Side-chain changes in a minibinder for a streptococcal MerR family regulator

The starting design was a helical minibinder of 77 residues, set against a MerR family transcriptional regulator from Streptococcus. All structures and binding effects described here were predicted by computer, and none was measured.

Target sequence: MSYTIKETSKRTGLTLHTIRHYCDLDLIPSLQRDENNNRIFDEASIHWLYAIKFLRQSQMSLKEIRQFFEKYQYDPTKSSDRKKLLQKAIQVSDEKLQQTIQEHDRLKHELEAYLDNVDCEKNKEI

Starting design: SDLSDEELEEVISFLERAKRAFAANRERLRRSGREGSEEAIEAVDRAERFIMGMFREGRLDLDVLLLEREERRRARR

Structure prediction before any mutation:
């Protein structure tokens, strides 16, 4: 679903001026235009605008947000070994997955023990 | 190394501040007590999931970065 800048302003609570300003700063990735060169916003663009709005409302400056995106989001392979980074991320993710599985199993057993105790209490009143 | 210790801390700091920003927005909306606050809070939640997911796709996943920081700290001990 696509939205005009006016519809986007209504949905986000941002002014037209503010939305144009963010677009001019290239803060909205993959922004599209129609045949008349009008900006078209999709759901991803709406979520981006909301994210920026909420970051700004909590005392994060627009300059800080833009500088971080320029440094880390739009140039993720800058002077780095992309293969090595991906391998490391997978390794760390595997360790976290195992910890999550163990926690899930612990919670499952705790629920089973609780339910057994509840059934025990009910049976006492026969 | 891929991220220096300083860059790792910078990225973690930014992402943690972003999470705190989203939490503060939810709390502010809850305290307002207005009709429609639940829809607004849901918009905050969707925005947080979207931006954190986008950073994750760029290999800046906060949970992975926190584990990397812990691993580096253990190697120094």
């Amino acid at each position: 679903m696509s939205y005009t800048i006016k519809e986007t302003s209504k949905r986000t609570g941002l002014t037209l001026h503010t939305i144009r300003h963010y677009c001019d700063l290239d803060l909205i990735p993959s922004l599209q235009r129609d045949e008349n060169n009008n900006r078209i916003f999709d759901e991803a663009s709406i979520h981006w605008l909301y994210a920026i709005k909420f970051l700004r409302q909590s005392q994060m400056s627009l300059k800080e947000i833009r500088q971080f995106f320029e440094k880390y989001q739009y140039d993720p392979t800058k002077s780095s070994d992309r293969k090595k980074l991906l391998q490391k991320a997978i390794q760390v993710s595997d360790e976290k997955l195992q910890q999550t599985i163990q926690e899930h199993d612990r919670l499952k057993h705790e629920l089973e023990a609780y339910l057994d105790n509840v059934d025990c209490e009910k049976n006492k009143e026969i | 190394s891929d991220l220096s210790d300083e860059e790792l801390e910078e990225v973690i700091s930014f992402l943690e501040r972003a999470k705190r920003a989203f939490a503060a927005n939810r709390e502010r909306l809850r305290r307002s007590g207005r009709e429609g606050s639940e829809e607004a809070i849901e918009a905050v939640d969707r925005a947080e999931r979207f931006i954190m997911g986008m950073f994750r796709e760029g290999r800046l996943d906060l949970d992975v970065l926190l584990l990397e920081r812990e691993e580096r700290r253990r190697a120094r001990r």

The binder laid its first two helices across a largely helical surface. On helix 1, Val11, Phe14, Ala21 and Phe22 covered a nonpolar strip that included target Phe54, Leu55, Met60 and Phe68. Alongside it, binder Glu10 and Arg17 formed salt bridges, while binder Asn25 and Arg28 made hydrogen bonds. Helix 2 faced an area rich in rings, including target His47, Trp48, Tyr50, Phe54 and Phe69, and Leu60 in the following binder loop rested on target Tyr72.

Each design was made from the current lead, meaning the best-ranked design up to that point, and compared with it. All mutations were in the binder.

1. Phe14→Tyr added a hydroxyl to a helix 1 ring that lay against target Met60 and Phe68. The mutation was expected to weaken the complex greatly, and the starting design remained the lead. No reliable bound arrangement emerged, so there were no new contacts to inspect. A buried hydroxyl needs a hydrogen-bond partner, which this nonpolar patch may not have offered.

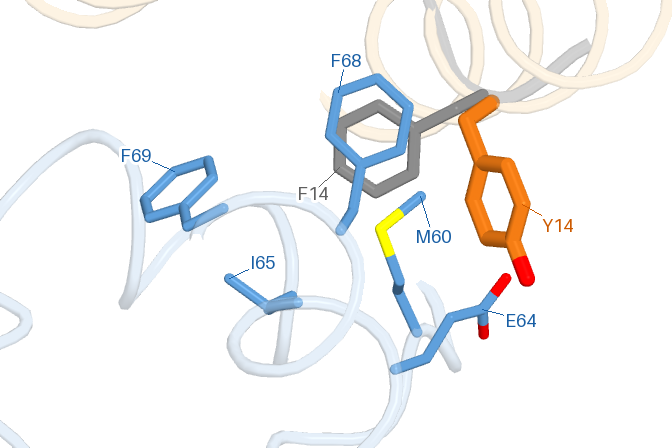
Phe14→Tyr laid onto the earlier design's pose, with the old side chain gray, the new one orange, and target residues including Met60, Phe68 and Phe69 blue. Throughout, dashed lines are the polar contacts of just the one model drawn; the text counts only contacts that most of the models share.

2. Glu10→Asp and Arg46→Lys came together. On helix 1, Glu10 had formed a salt bridge with target Lys71 and leaned on target Tyr72, to which it also hydrogen-bonded; on helix 2, Arg46 had touched target His47. Once both were introduced, predicted binding became far weaker, and neither was kept. The binder could not be placed with confidence. Both charges were preserved, so shorter reach may have mattered, at either position.

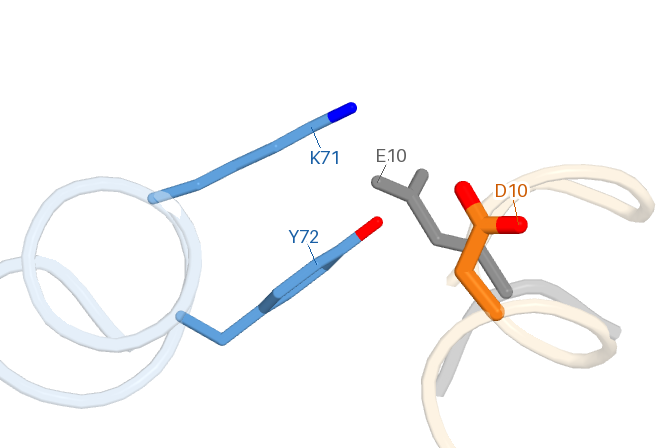
Glu10→Asp overlaid on the earlier pose, beside target Lys71 and Tyr72.

3. Phe50→Gln replaced a helix 2 ring that contacted target Ala44, His47 and Trp48. Versus the current lead, this variant was predicted to be much the weaker binder, and it was set aside. Its position on the target was uncertain. A flexible amide probably could not replace the broad, flat surface that phenylalanine offered the target's rings.

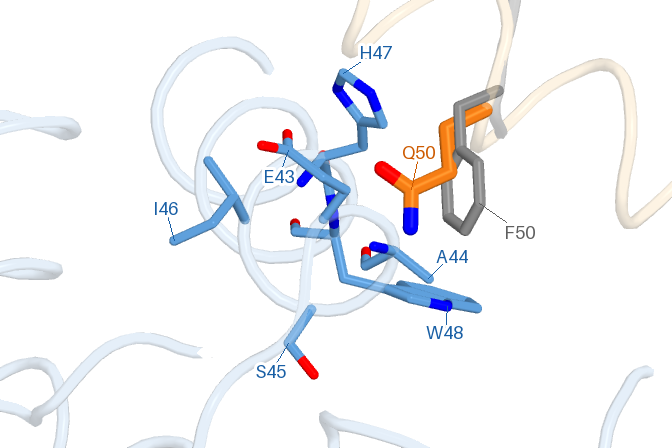
Phe50→Gln on the earlier pose, near target Ala44, His47 and Trp48.

4. Val44→Met lengthened a helix 2 side chain that sat against target Phe54. What it did to computed binding was weaken it sharply, so valine stayed. No trustworthy complex was obtained. Both residues are nonpolar, which suggests a problem of shape: methionine may have been too long for the space.

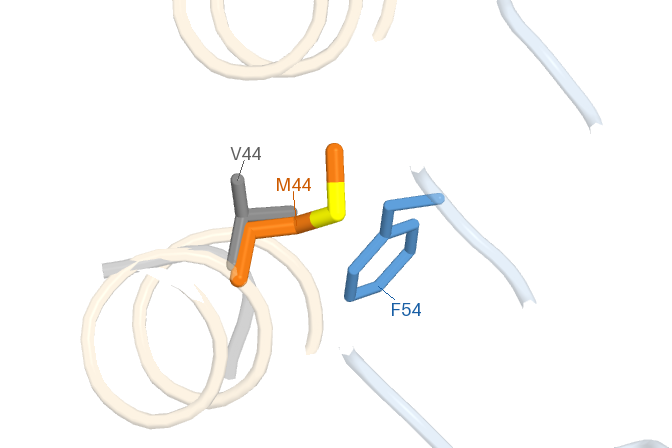
Val44→Met superimposed on the earlier pose, next to target Phe54.

5. Ala47→Met enlarged a small helix 2 residue nestled among target Tyr50, Ala51 and Phe54. In the prediction, this made the binder far looser than the current lead, and it was dropped. Its binding geometry was unresolved. Alanine likely let the helices approach closely, whereas a longer side chain would wedge them apart.

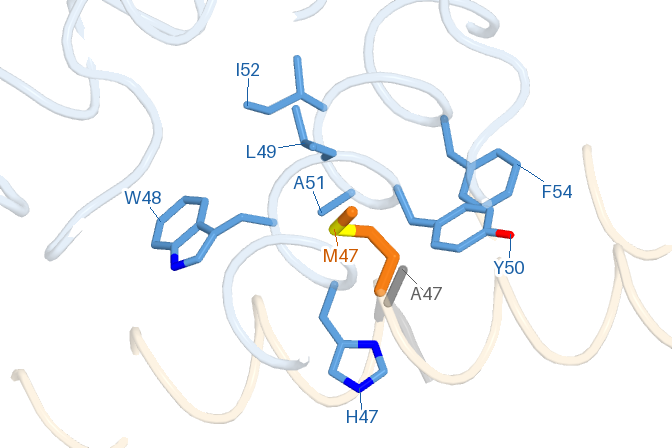
Ala47→Met on the earlier pose, among target Tyr50, Ala51 and Phe54.

6. Arg17→Tyr on helix 1 was paired with Phe50→Glu on helix 2. The arginine had touched target Met60 and formed a salt bridge with target Glu64; the phenylalanine had covered target Ala44, His47 and Trp48. The computed effect on binding was strongly unfavorable, leaving the lead unchanged. There was no dependable pose to examine. Losing the charge pair, putting a charge in place of the ring, or both could have been responsible.

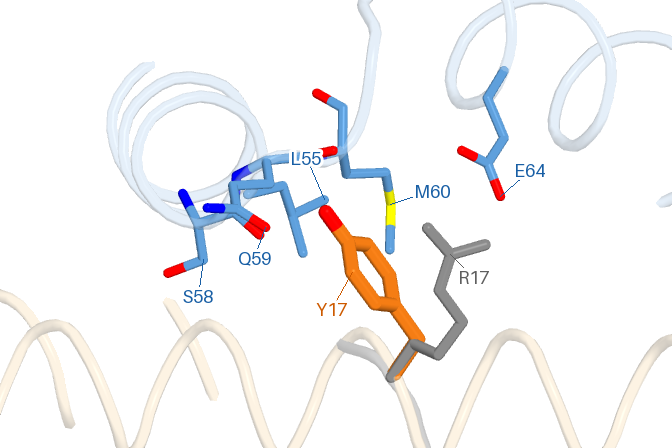
Arg17→Tyr overlaid on the earlier pose, near target Ser58, Met60 and Glu64.

7. Phe14→Gln put an amide where the helix 1 ring had met target Met60 and Phe68. This was expected to weaken the complex severely, and phenylalanine was retained. The variant found no convincing placement. As with tyrosine, a polar group probably suited the patch poorly, and here the ring's surface was lost too.

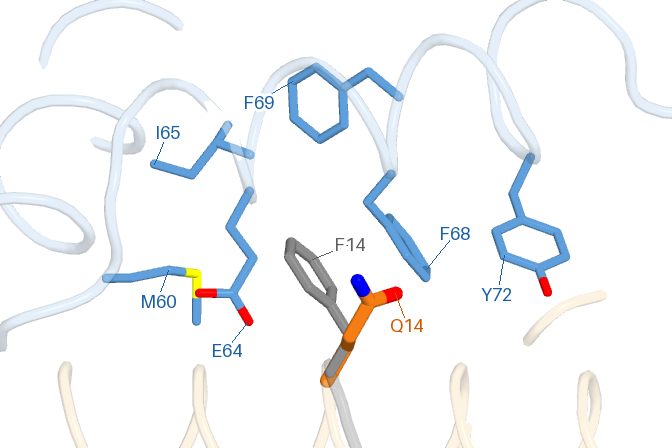
Phe14→Gln on the earlier pose, with target Met60, Ile65 and Phe68.

8. Glu10→Leu removed the helix 1 carboxylate that had paired with target Lys71 and hydrogen-bonded to target Tyr72. Once leucine was introduced, the design became a weaker binder in the model, though the drop was less severe than the preceding ones. It was not kept, and its pose was uncertain. Leucine might still lean on a tyrosine ring, but could supply neither polar interaction.

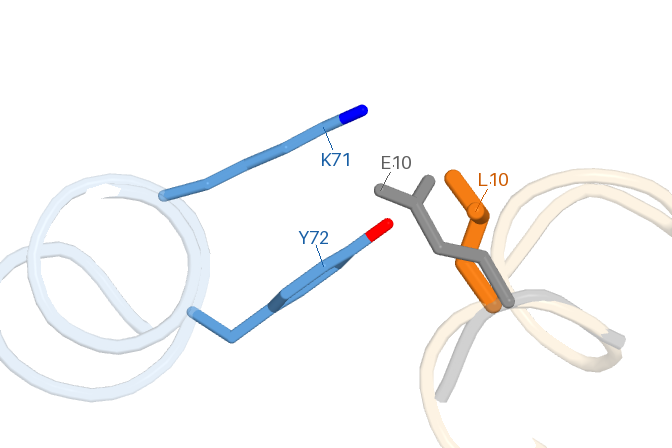
Glu10→Leu laid onto the earlier pose, beside target Lys71 and Tyr72.

9. Met54→Gln changed a residue late in helix 2 that rested on target Trp48. Versus the current lead, this variant was predicted to be the stronger binder, and it became the new lead. Gln54 still touched the tryptophan, and its backbone hydrogen-bonded to the backbone of target Tyr74. Binder Glu57, Val64 and Leu67 also gained contacts with target Tyr74, Lys88 and Gln91, respectively. Because the new bond did not use the side chain, the benefit may have come indirectly, from a shift in how this end of the binder sat.

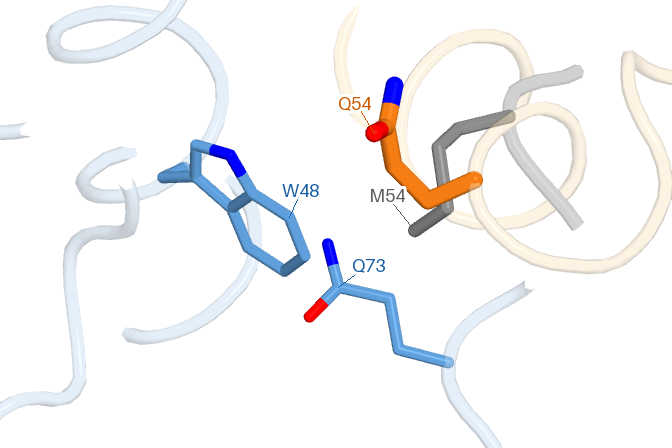
Met54→Gln with target Trp48 and Gln73.

10. Phe50→Tyr added a hydroxyl to the helix 2 ring lying on target Ala44, His47 and Trp48. What it did to predicted binding was leave it about as it was, so the lead kept phenylalanine. Tyrosine touched the same residues, although elsewhere binder Glu7 lost contact with target Lys71. Read alongside the glutamine and glutamate variants, this suggested that the ring mattered here and a hydroxyl could be accommodated.

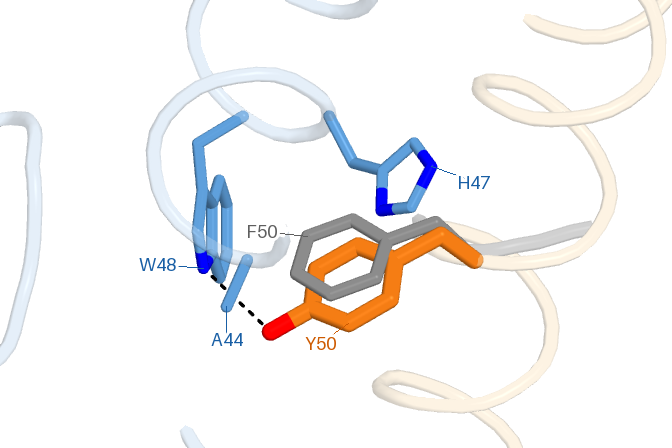
Phe50→Tyr with target Ala44, His47 and Trp48.

11. Phe14→Lys placed a positive charge on helix 1, where the lead's ring touched target Met60, Phe68 and Phe69. As modelled, this made the binder much looser than the current lead, and it was discarded. No clear binding mode appeared. Stripping water from a charged amine is costly, and these nonpolar neighbors probably offered little in return.

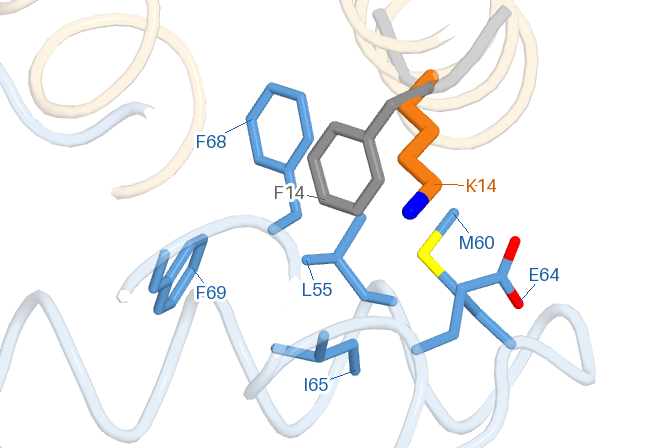
Phe14→Lys on the earlier pose, near target Met60, Glu64, Phe68 and Phe69.

12. Phe14→Asp was combined with Arg59→Ser. The helix 1 ring had contacted target Met60, Phe68 and Phe69, while the arginine, in the loop after helix 2, only grazed target Arg82, Leu86 and Ala89. The predicted effect on binding was highly unfavorable, and neither mutation went forward. The interface could not be modelled reliably. Given the other substitutions of binder Phe14, aspartate was the likelier cause, but serine was not tested alone.

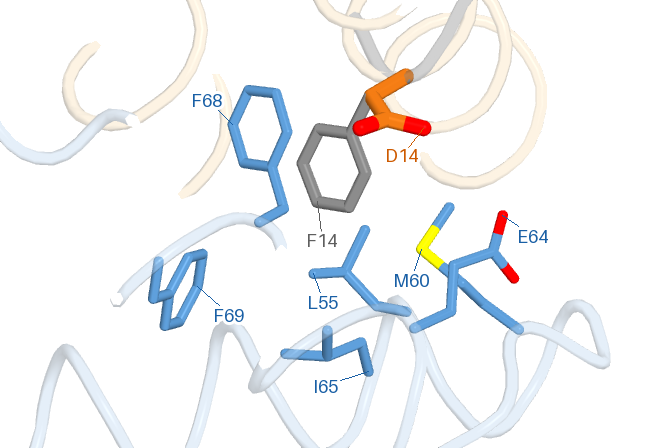
Phe14→Asp overlaid on the earlier pose, with target Met60, Phe68 and Phe69.

13. Ile51→Lys altered a helix 2 residue tucked against target Trp48, Ala51 and Phe69. It was expected to weaken the complex substantially, so the lead stood. The prediction did not settle on a credible pose. The likely difficulty was a charge buried among nonpolar groups with no acidic partner.

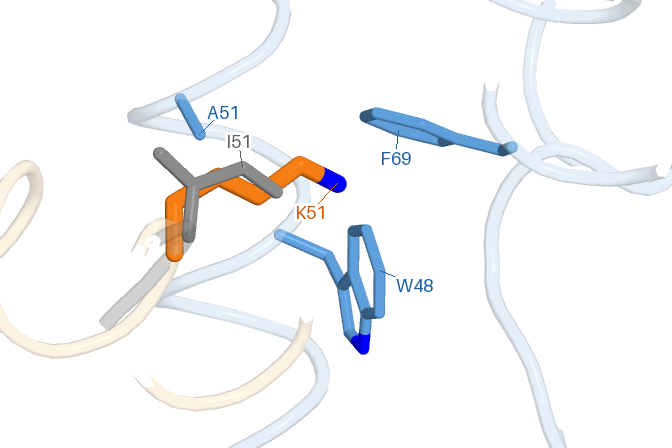
Ile51→Lys on the earlier pose, among target Trp48, Ala51 and Phe69.

14. Arg59→Gly removed the loop side chain that brushed target Arg82, Leu86 and Ala89. Once glycine was introduced, the design became a far tighter predicted binder and took over as lead. Gly59 only skimmed target Leu85; elsewhere, binder Phe14 gained contact with target Ile65, and binder Leu67 left target Gln91. These small changes did not explain so large a gain. Glycine may have let the loop turn more comfortably, or relieved repulsion from target Arg82.

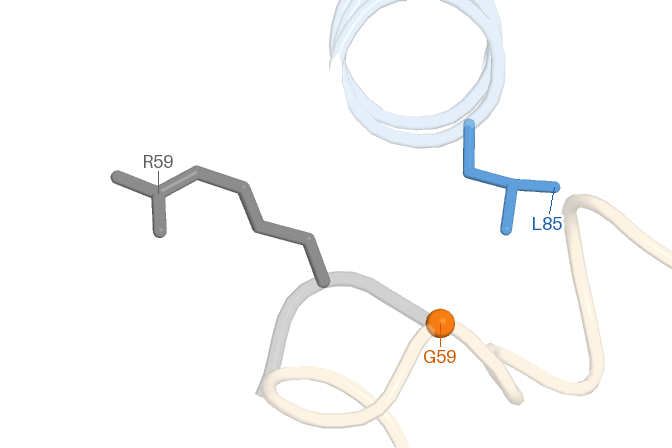
Arg59→Gly near target Leu85, with the old binder laid onto the new pose.

15. Phe14→Met and Arg17→Lys changed adjacent turns of helix 1. The ring had touched target Met60, Ile65 and Phe68, and the arginine had paired with target Glu64. Versus the current lead, this variant was computed to be much the weaker binder, and it was not adopted. Binder Met14 still met target Met60 and Phe68 but lost Ile65, while binder Lys17 kept the salt bridge and touched target Met60. Binder Leu15, Phe55 and Leu65 even gained contacts with target Phe68, Tyr72 and Leu85, respectively. The contacts therefore explained the drop poorly. Methionine may have filled the ring's space less snugly, though lysine could also have contributed.

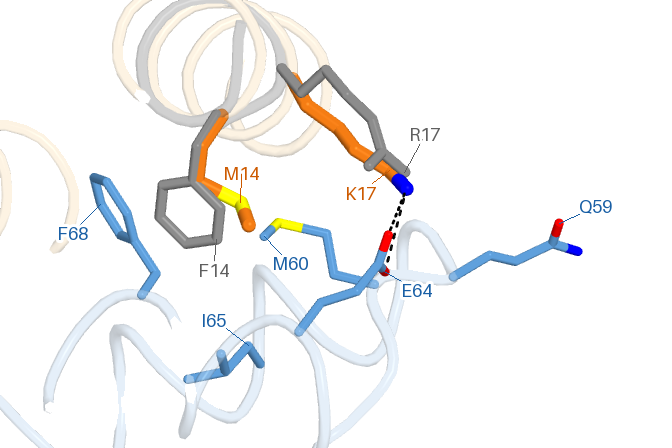
Phe14→Met and Arg17→Lys with target Met60, Glu64, Ile65 and Phe68.

16. Phe14→His came with Leu67→Ile. The helix 1 phenylalanine had lain on target Met60, Ile65 and Phe68, and the helix 3 leucine on target Val92. What the pair did to modelled binding was weaken it greatly, so both were left behind. No placement was secure enough to interpret. Histidine's smaller, more polar ring was plausibly a poor substitute, although its effect could not be separated from isoleucine's.

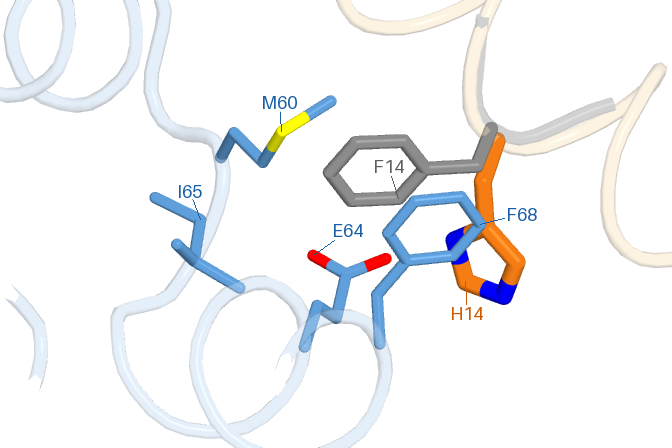
Phe14→His on the earlier pose, beside target Met60, Ile65 and Phe68.

17. Val64→Ala trimmed a helix 3 residue that touched target Ala89. By prediction, this made the binder neither appreciably tighter nor looser than the current lead, which kept valine. The alanine made only glancing contact with target Val92, suggesting that valine's extra bulk had contributed little.

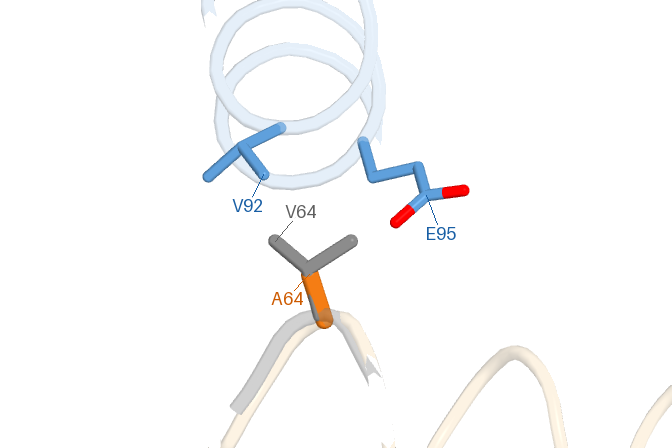
Val64→Ala near target Val92 and Glu95, with the old binder laid onto the new pose.

18. Val11→Glu was introduced with Gly58→Ala. On helix 1, the valine had pressed against target Phe68 and Tyr72; at the end of helix 2, the glycine had just reached target Tyr74. The computed effect on binding was very unfavorable, and the lead was unchanged. The bound arrangement remained in doubt. A carboxylate against aromatic faces may have been costly, but alanine could also have strained the helix end, where glycine often adopts unusual backbone angles.

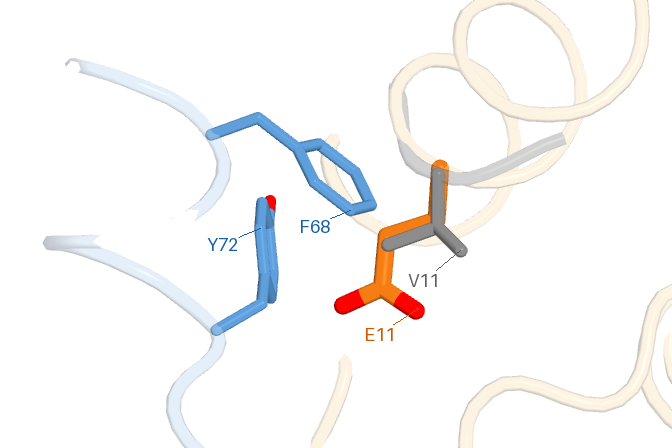
Val11→Glu superimposed on the earlier pose, with target Phe68 and Tyr72.

19. Arg46→Glu and Ile51→Met both lay on helix 2. In the current lead, the arginine had no consistent target contact, while the isoleucine touched target Trp48, Ala51 and Phe69. The pair was expected to strengthen the complex, and both were carried forward. Binder Glu46 rested on target His47, and binder Met51 kept target Trp48 and Ala51 but lost Phe69. Binder Phe55 gained contacts with target Trp48 and Tyr72, and the salt bridge to target Lys96 passed from binder Asp63 to Asp61. Glutamate may have suited the histidine, and methionine, unlike lysine, kept its site nonpolar, but neither could be credited alone.

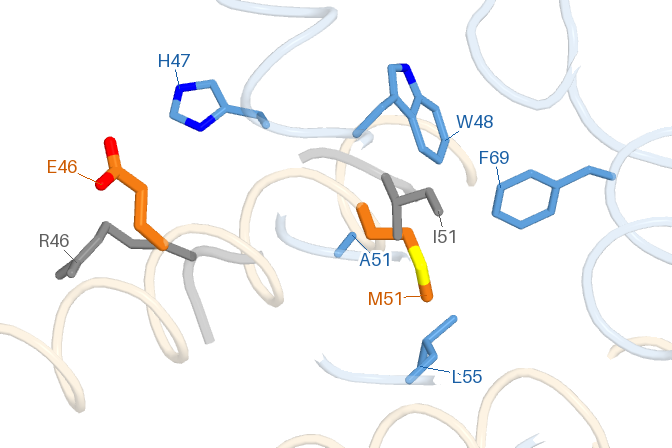
Ile51→Met and Arg46→Glu with target His47, Trp48, Ala51 and Phe69.

Design 19 was the best of the series and was predicted to bind far better than the starting design. It carried Arg46→Glu, Ile51→Met, Met54→Gln and Arg59→Gly, and its interface was modelled with confidence.

Final design: SDLSDEELEEVISFLERAKRAFAANRERLRRSGREGSEEAIEAVDEAERFMMGQFREGGLDLDVLLLEREERRRARR

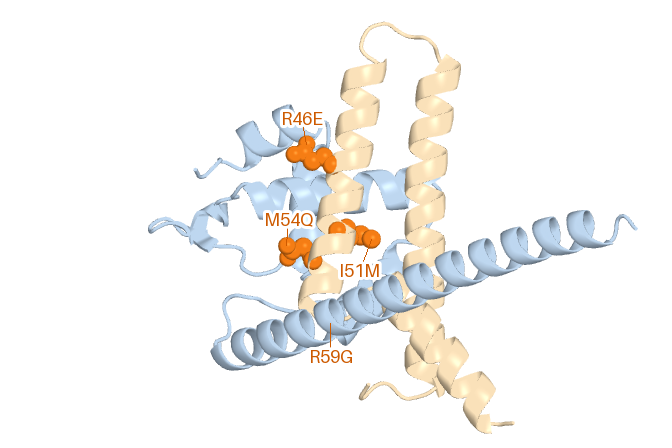
The whole final complex, with the target pale blue, the binder pale orange, and side chains that differ from the start as orange spheres.

Against this target, the predictions favored a closely fitted nonpolar core. On binder helix 1, that meant phenylalanine at position 14, facing target Met60, Ile65, Phe68 and Phe69; every design that replaced it fared far worse, even with tyrosine. On helix 2, they favored compact Val44 and Ala47 against target Phe54, an aromatic ring at binder position 50 beside target His47 and Trp48, and a nonpolar side chain at binder position 51. Binder Val11, Phe22 and Phe55 extended this core, though their separate contributions were untested.

Around the core, the predictions favored binder Glu10 opposite target Lys71 and Tyr72, glutamine at binder position 54, and especially glycine at loop position 59. The best design also kept binder Arg17 paired with target Glu64, while support for binder Glu46 and Met51 applied only to the two together. Binder position 64 accepted either valine or alanine. The changes to avoid, by these predictions, were polar or charged groups in the core, loss of the rings at binder positions 14 and 50, and long side chains where helix 2 lay closest to the target.